Side-chain replacements in a nanobody against Pandoraea SpaK

Target, surface presentation of antigens protein SpaK (possibly one domain of it): MNYDVATLVRNTLSMLGCDQQRVSDFDNHSTITLSFFRTPDINILEIDGNIWFHSIFDFRDFDEIKSRSNEIIKIMMTPYEWSLSRSIGLTAGNEQIEQLAVINPEYLNGRTNLCEALQDFYQHLKEIIQPS

Starting nanobody (VHH): QVKLEESGGGSVQTGGSLRLTCAASGRDLNIYAMGWFRQAPGKEREFVSGITLSDGRTGYADSVKGRFTISRDNAKNTVDLQMNSLKPEDTAIYYCAANQDEDGVFFFGSDLYWGQGTQVTVSS

This is the structural model for those sequences.
Amino acid sequence: MNYDVATLVRNTLSMLGCDQQRVSDFDNHSTITLSFFRTPDINILEIDGNIWFHSIFDFRDFDEIKSRSNEIIKIMMTPYEWSLSRSIGLTAGNEQIEQLAVINPEYLNGRTNLCEALQDFYQHLKEIIQPS
Amino acid sequence: QVKLEESGGGSVQTGGSLRLTCAASGRDLNIYAMGWFRQAPGKEREFVSGITLSDGRTGYADSVKGRFTISRDNAKNTVDLQMNSLKPEDTAIYYCAANQDEDGVFFFGSDLYWGQGTQVTVSS
Repeated sequence: MNYDVATLVRNTLSMLGCDQQRVSDFDNHSTITLSFFRTPDINILEIDGNIWFHSIFDFRDFDEIKSRSNEIIKIMMTPYEWSLSRSIGLTAGNEQIEQLAVINPEYLNGRTNLCEALQDFYQHLKEIIQPS
Repeated sequence: QVKLEESGGGSVQTGGSLRLTCAASGRDLNIYAMGWFRQAPGKEREFVSGITLSDGRTGYADSVKGRFTISRDNAKNTVDLQMNSLKPEDTAIYYCAANQDEDGVFFFGSDLYWGQGTQVTVSS
């Protein structure tokens, strides 16, 4: 079954009672961006027929990361059935950190929204970026 | 913790009106948004309306736009949902919801509190 990412996101935001004005309009790219006041943006991408959730943020001080390492490892080990890898990944880049997940195609069978997956990704992001 | 109490539900004929009220109480009432969801038998719970408590921005499900109006009273920590031109399709249990997550505009966020629900029945 082919999925219209914009329709899935629109349905998701409607069911979660989110202001549709937080969603960037589609342009020549298949990226939808959800913007927040304090939490990093969540980008929703279609790449080679797969749906990705992706956020980029500053993970401030490397010493802060080290001081929270036990907590961060516990968060990273949380399983999500909707995720293709069963996890939400955390990858270091130059001066930034990326949180990402690929949606399991079986999760999408017959679905019209991404509510559980998007809320889990959002919560995971908040736990990573916030102090204990 | 936040405790939510709904009132104002009941039965009305098609075309009628009802007004629901939700009152929030408890410790640490840093509530950024309040609003309403509903669930009809055999259906998933769906968003109806929400309002931010800081600046009063409102949101409505497409099915209720123009018929329902949400309003707030920050001094009382209450929100009201005025439901006009009611249809049989509006029959559901209506749940008040509150969000303590500043970024979870309306109810996207992770820290949601729910009321017990109040029945609304619209007869033809």

The site on SpaK combines helical residues, including Met15, Leu16, Tyr122, Gln123 and Lys126, with loops at Gly17 to Cys18 and Phe36 to Thr39. The nanobody meets it mainly through CDR3, its third binding loop, while its framework residues Phe37, Glu44 and Phe47 rest against target Leu16, Met15 and Gly17, respectively. Numbering is sequential along each chain and follows no antibody scheme. None of these binders has been made or tested; all structures and binding outcomes are computed.

1. In terms of predicted binding, Phe107Val with Ser110Gly is a large step backward from the starting design. In the starting CDR3, Phe107 only grazes target Leu16, Gly17 and Gln119, while Ser110 lies against target Gln123 and hydrogen-bonds to it. The variant cannot be placed reliably on SpaK. Glycine removes a hydroxyl and may loosen the loop, but the two effects cannot be separated. The starting sequence remains the working design.

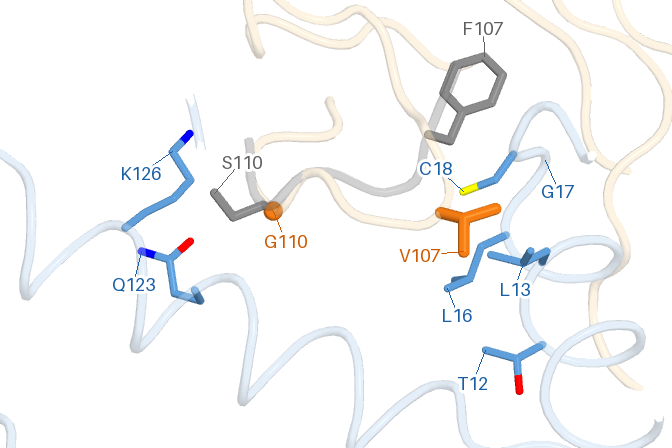
Phe107Val and Ser110Gly laid onto the earlier pose, with old side chains in gray, new ones in orange and target residues, including Leu16, Gly17 and Gln123, in blue. The close-ups each come from a single predicted structure, whose polar contacts are dashed; the text follows the consensus of the predictions, so the two can differ.

2. Predicted affinity (Asp103Leu with Ser110Thr): a steep decline from the working design. Binder Asp103 nestles against the target loop from Phe36 to Thr39, hydrogen-bonding to the backbone of its Phe37, Arg38 and Thr39 and to the Thr39 side chain. The variant has no dependable pose. Leucine's side chain cannot make such bonds, a plausible cause, although Thr110 may contribute.

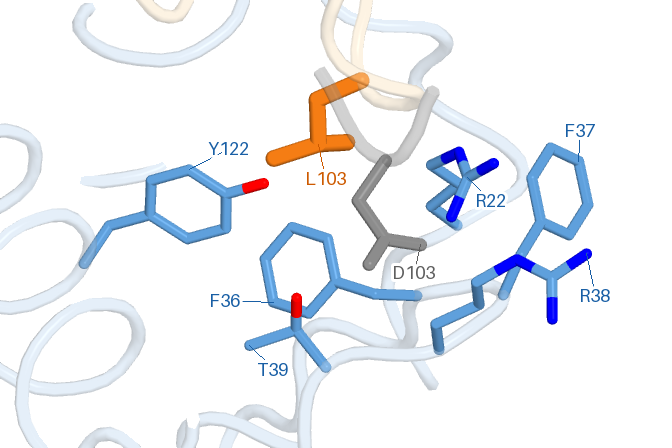
Asp103Leu laid onto the earlier pose, beside target Arg22, Phe36 to Thr39 and Tyr122.

3. With Phe107Gly, the modelled association of the nanobody with SpaK seems to improve greatly. A ring that only brushed the target is gone, and Gly107 forms a backbone-to-backbone hydrogen bond with target Leu16. Binder Val105 also gains contact with target Cys18, and binder Ser110 with target Lys126. Glycine's small size and conformational freedom probably let the main chain settle closer. This variant becomes the working design.

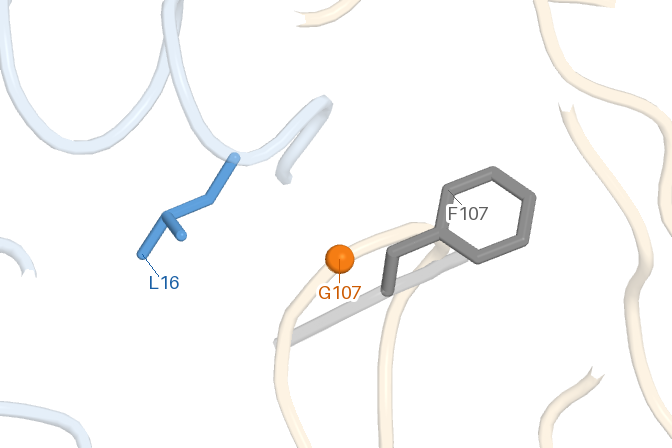
Phe107Gly beside target Leu16.

4. Asp101Phe with Gly104Ile leaves the predicted hold on the target much looser than that of the working design. Binder Asp101 normally touches and hydrogen-bonds to target Tyr122 and forms a salt bridge with target Lys126, while the backbone of binder Gly104 bonds to target Arg22. No trustworthy pose emerges for the variant. Lost polar contacts, crowding at the former glycine, or both could be responsible.

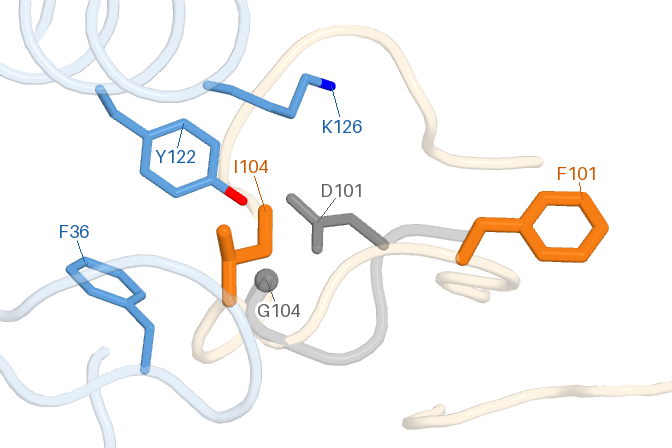
Asp101Phe and Gly104Ile with target Phe36, Tyr122 and Lys126.

5. In terms of computed binding, Asp103Glu with Ser110Arg is a major setback. Glu103 reproduces the aspartate's contacts with target Arg22 and the Phe36 to Thr39 loop. Arg110 trades the serine's contact with target Lys126 for a salt bridge to target Asp120, and binder Asp101 stops packing against target Tyr122. The altered contacts cast more suspicion on the long, cationic arginine, though this pair cannot establish that.

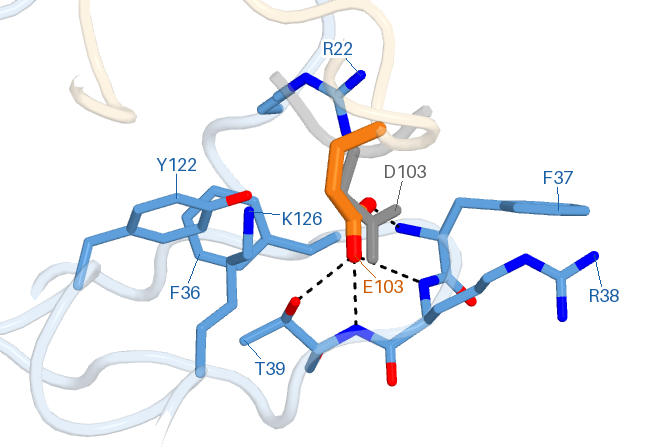
Asp103Glu with target Arg22, Phe36 to Thr39, Tyr122 and Lys126.

6. Predicted affinity (Asp103Leu alone): a sharp decline from the working design. The aspartate's hydrogen bonds to target Phe37, Arg38 and Thr39 give way to a complex with no reliable pose. Leucine branches much as aspartate does but is nonpolar, so this target loop appears to need hydrogen-bond acceptors, which a carboxylate supplies well.

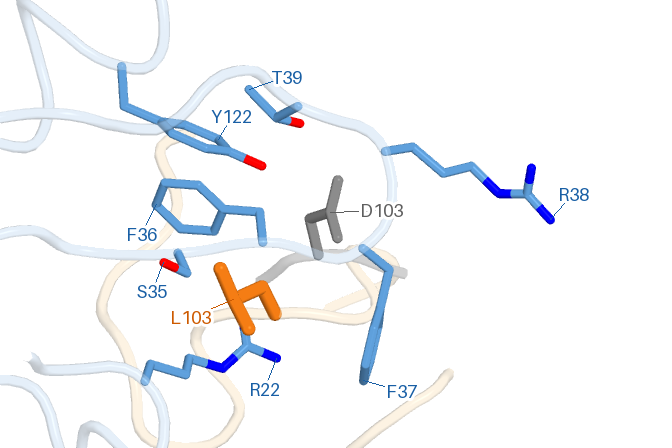
Asp103Leu laid onto the earlier pose, near target Arg22, Ser35 to Thr39 and Tyr122.

7. With Phe108Leu, the predicted association seems to deteriorate severely. Binder Phe108 sits in a largely hydrophobic patch formed by target Leu16, Phe36, Leu118, Gln119 and Tyr122, and leucine reaches the same residues. Binder Asp103 gains a hydrogen bond to target Tyr122 and binder Val105 a contact with target Phe36, while binder Ser110 leaves target Lys126. These shifts do not readily explain the drop; a flat aromatic ring may simply fit the patch better.

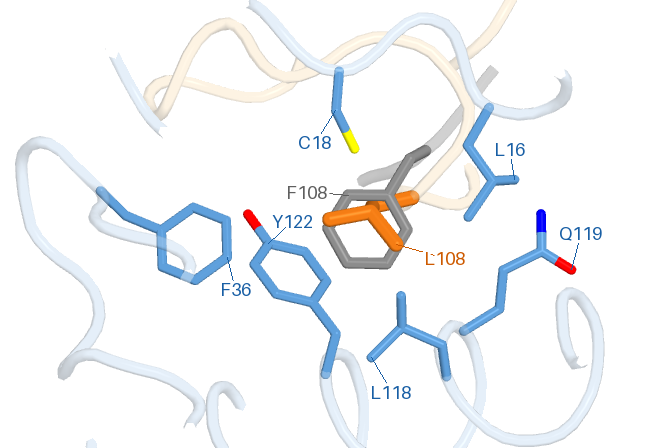
Phe108Leu among target Leu16, Cys18, Phe36, Leu118, Gln119 and Tyr122.

8. Ser110Trp leaves the modelled hold on SpaK far looser than in the working design. The binder's serine rests against target Lys126, whereas tryptophan finds no lasting partner on the target. The bulky indole probably cannot be accommodated where the small serine fits.

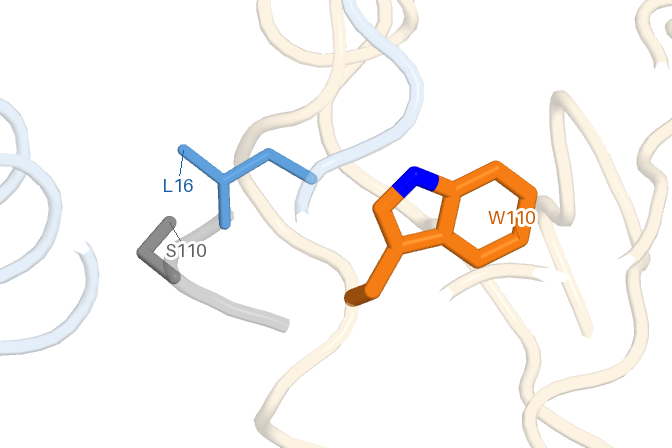
Ser110Trp with target Leu16, the old binder laid onto the new pose.

9. In terms of predicted binding, Phe108Trp is a long step backward. Tryptophan retains every target partner of the phenylalanine and also reaches target Cys18 and Leu34, so lost contacts are not the explanation. Together with the leucine variant, this suggests that the patch selects for size and shape as well as hydrophobicity.

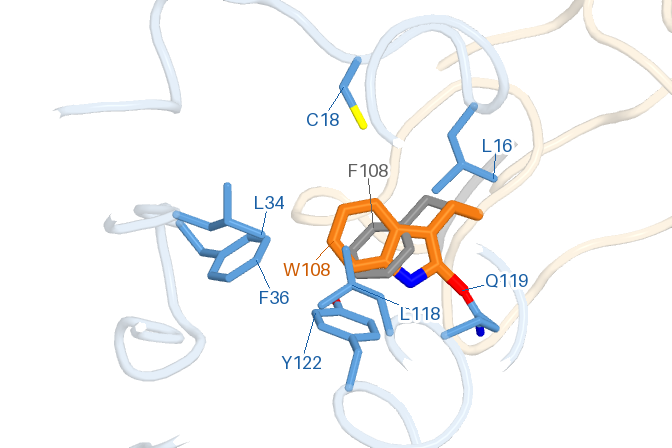
Phe108Trp among target Leu16, Cys18, Leu34, Phe36, Leu118, Gln119 and Tyr122.

10. Expected affinity (Leu112Phe): a decline from the working design, clear but milder than the preceding ones. Neither side chain at this late CDR3 position keeps steady contact with SpaK, so the interface offers no direct explanation. An effect on the loop's own packing is possible.

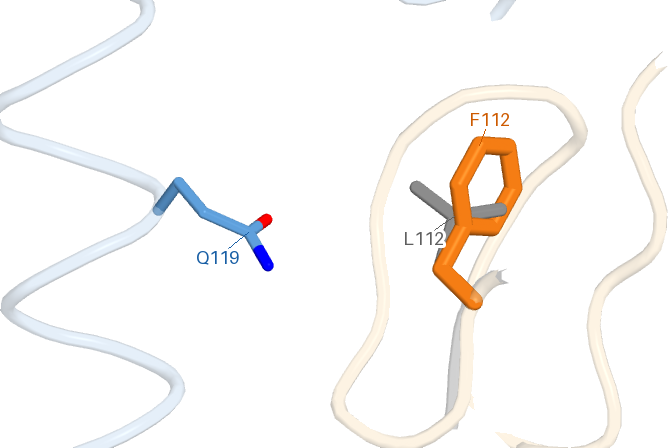
Leu112Phe with target Gln119.

11. With Asp101Leu and Val105Ala, the computed association seems to weaken greatly. In the working design, Asp101 engages target Tyr122 and Lys126, and Val105 leans on target Cys18 and Arg22. The variant finds no convincing placement. Leucine gives up charge and side-chain hydrogen bonding, and alanine offers less packing surface, so either could matter.

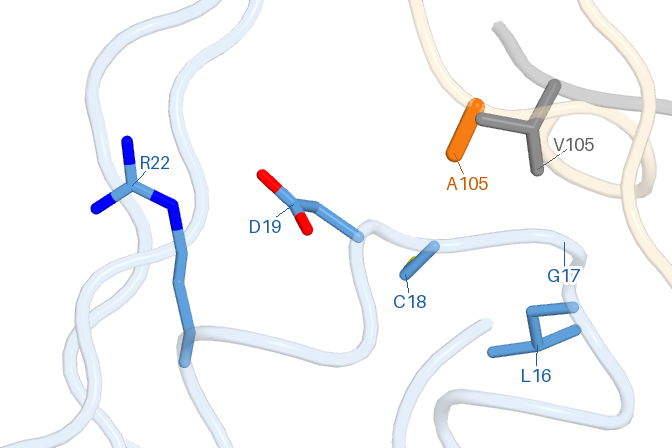
Val105Ala with target Leu16 to Asp19 and Arg22.

12. Gly104Tyr with Phe106Ser leaves the predicted grip on the target much looser. Before the change, binder Gly104 bonds through its backbone to target Arg22, and binder Phe106 covers target Gly17; afterward, the pose is too uncertain to read. Tyrosine may distort the loop, and serine cannot cover a glycine as a ring does, but neither effect is isolated.

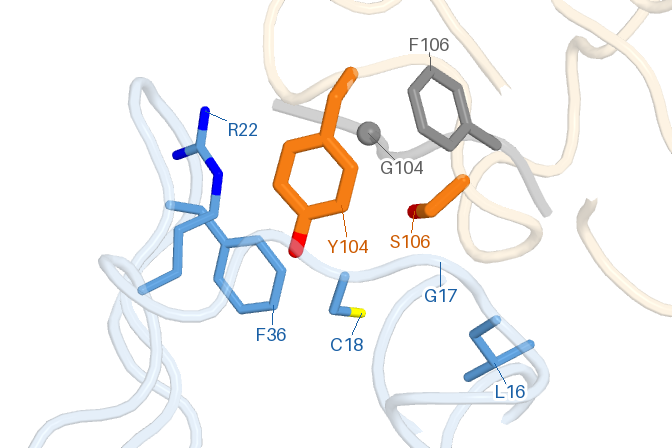
Gly104Tyr and Phe106Ser with target Leu16 to Cys18, Arg22 and Phe36.

13. In terms of modelled binding, Arg57Leu is a large step backward from the working design. This CDR2 arginine forms a salt bridge with target Asp19, whereas the leucine touches target Phe37 instead. Losing the charge pair is a likely cost, and the new partner hints that the nanobody sits differently.

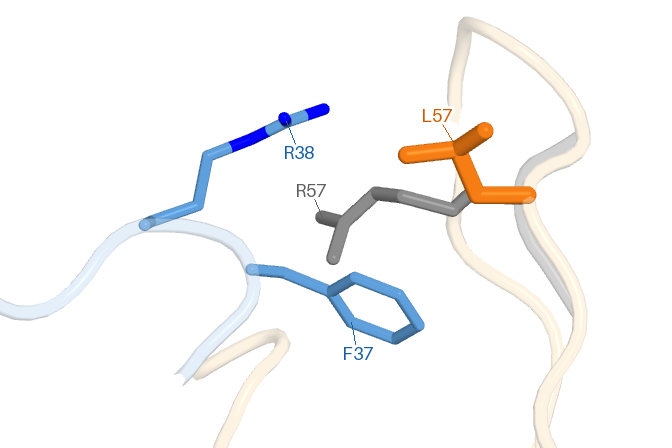
Arg57Leu with target Phe37 and Arg38, the old binder laid onto the new pose.

14. Predicted affinity (Asp103Glu with Val105Ser): an improvement over the working design. Glu103 preserves the hydrogen bonds to the target loop and, one methylene longer, also packs against target Thr39 and takes over the salt bridge to target Lys126 from binder Asp101. Ser105 keeps contact with target Cys18, gives up target Arg22 and adds a hydrogen bond to the backbone of target Leu16. In the framework, Glu44 gains a salt bridge to target Arg111. The new polar contacts plausibly help, though neither replacement can be credited alone. Both enter the working design.

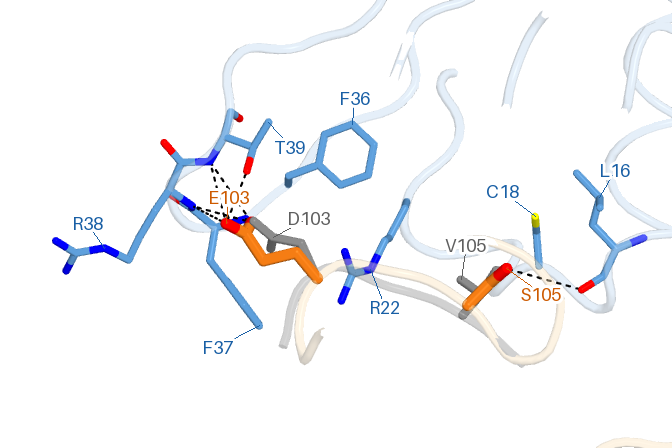
Asp103Glu and Val105Ser with target Leu16, Cys18, Arg22 and Phe36 to Thr39.

15. With Asp101Glu and Phe106Arg, the predicted association seems to deteriorate sharply from the updated working design. There, binder Asp101 still touches and hydrogen-bonds to target Tyr122, and binder Phe106 lies over target Gly17. The variant yields no credible pose. The longer acid may be misaligned, or a flexible cation may substitute poorly for the ring, and neither replacement is kept.

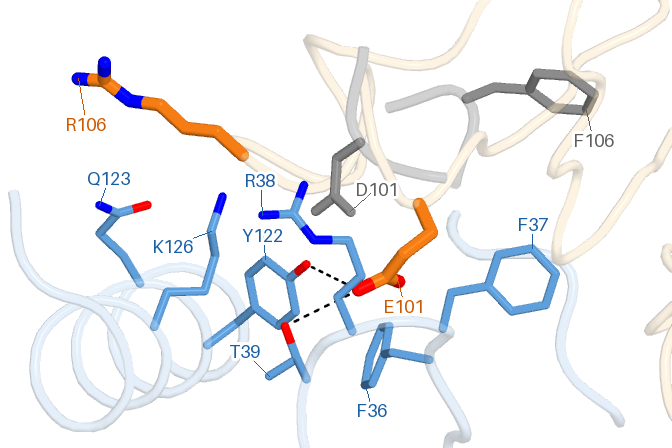
Asp101Glu and Phe106Arg with target Phe36 to Thr39, Tyr122, Gln123 and Lys126.

The best design overall is variant 14, carrying Asp103Glu, Val105Ser and Phe107Gly: QVKLEESGGGSVQTGGSLRLTCAASGRDLNIYAMGWFRQAPGKEREFVSGITLSDGRTGYADSVKGRFTISRDNAKNTVDLQMNSLKPEDTAIYYCAANQDEEGSFGFGSDLYWGQGTQVTVSS

It is predicted to bind far better than the starting nanobody, with moderate confidence in the modelled interface.

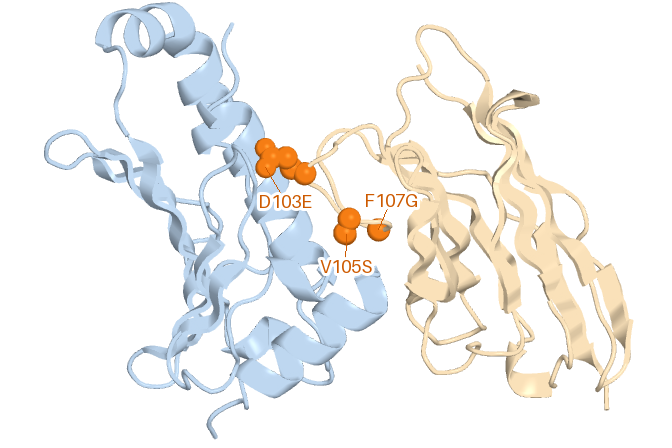
The whole final complex, with SpaK in pale blue, the nanobody in pale orange and the side chains that differ from the start as orange spheres.

The predictions favor a binder whose CDR3 combines an acidic anchor with an aromatic one. At position 103 they favor a carboxylate facing the backbone of target Phe37 to Thr39, with glutamate doing best when accompanied by Ser105. At position 108 they favor phenylalanine, over both leucine and tryptophan, for the patch around target Leu16, Phe36 and Tyr122. Glycine at 107, whose backbone bonds to target Leu16, gives the largest predicted gain.

Around these anchors, the predictions favor keeping the binder's small Ser110, its Leu112 and its Arg57, although the arginine's salt bridge is not evident in the final model. Binder Asp101, Gly104 and Phe106 also look worth preserving, on weaker evidence, since each is changed only in pairs. The framework contacts of Phe37, Glu44 and Phe47 remain unexplored. The changes to avoid are hydrophobic replacements of the charged contact residues, added bulk at 110 and resizing of the side chain at 108.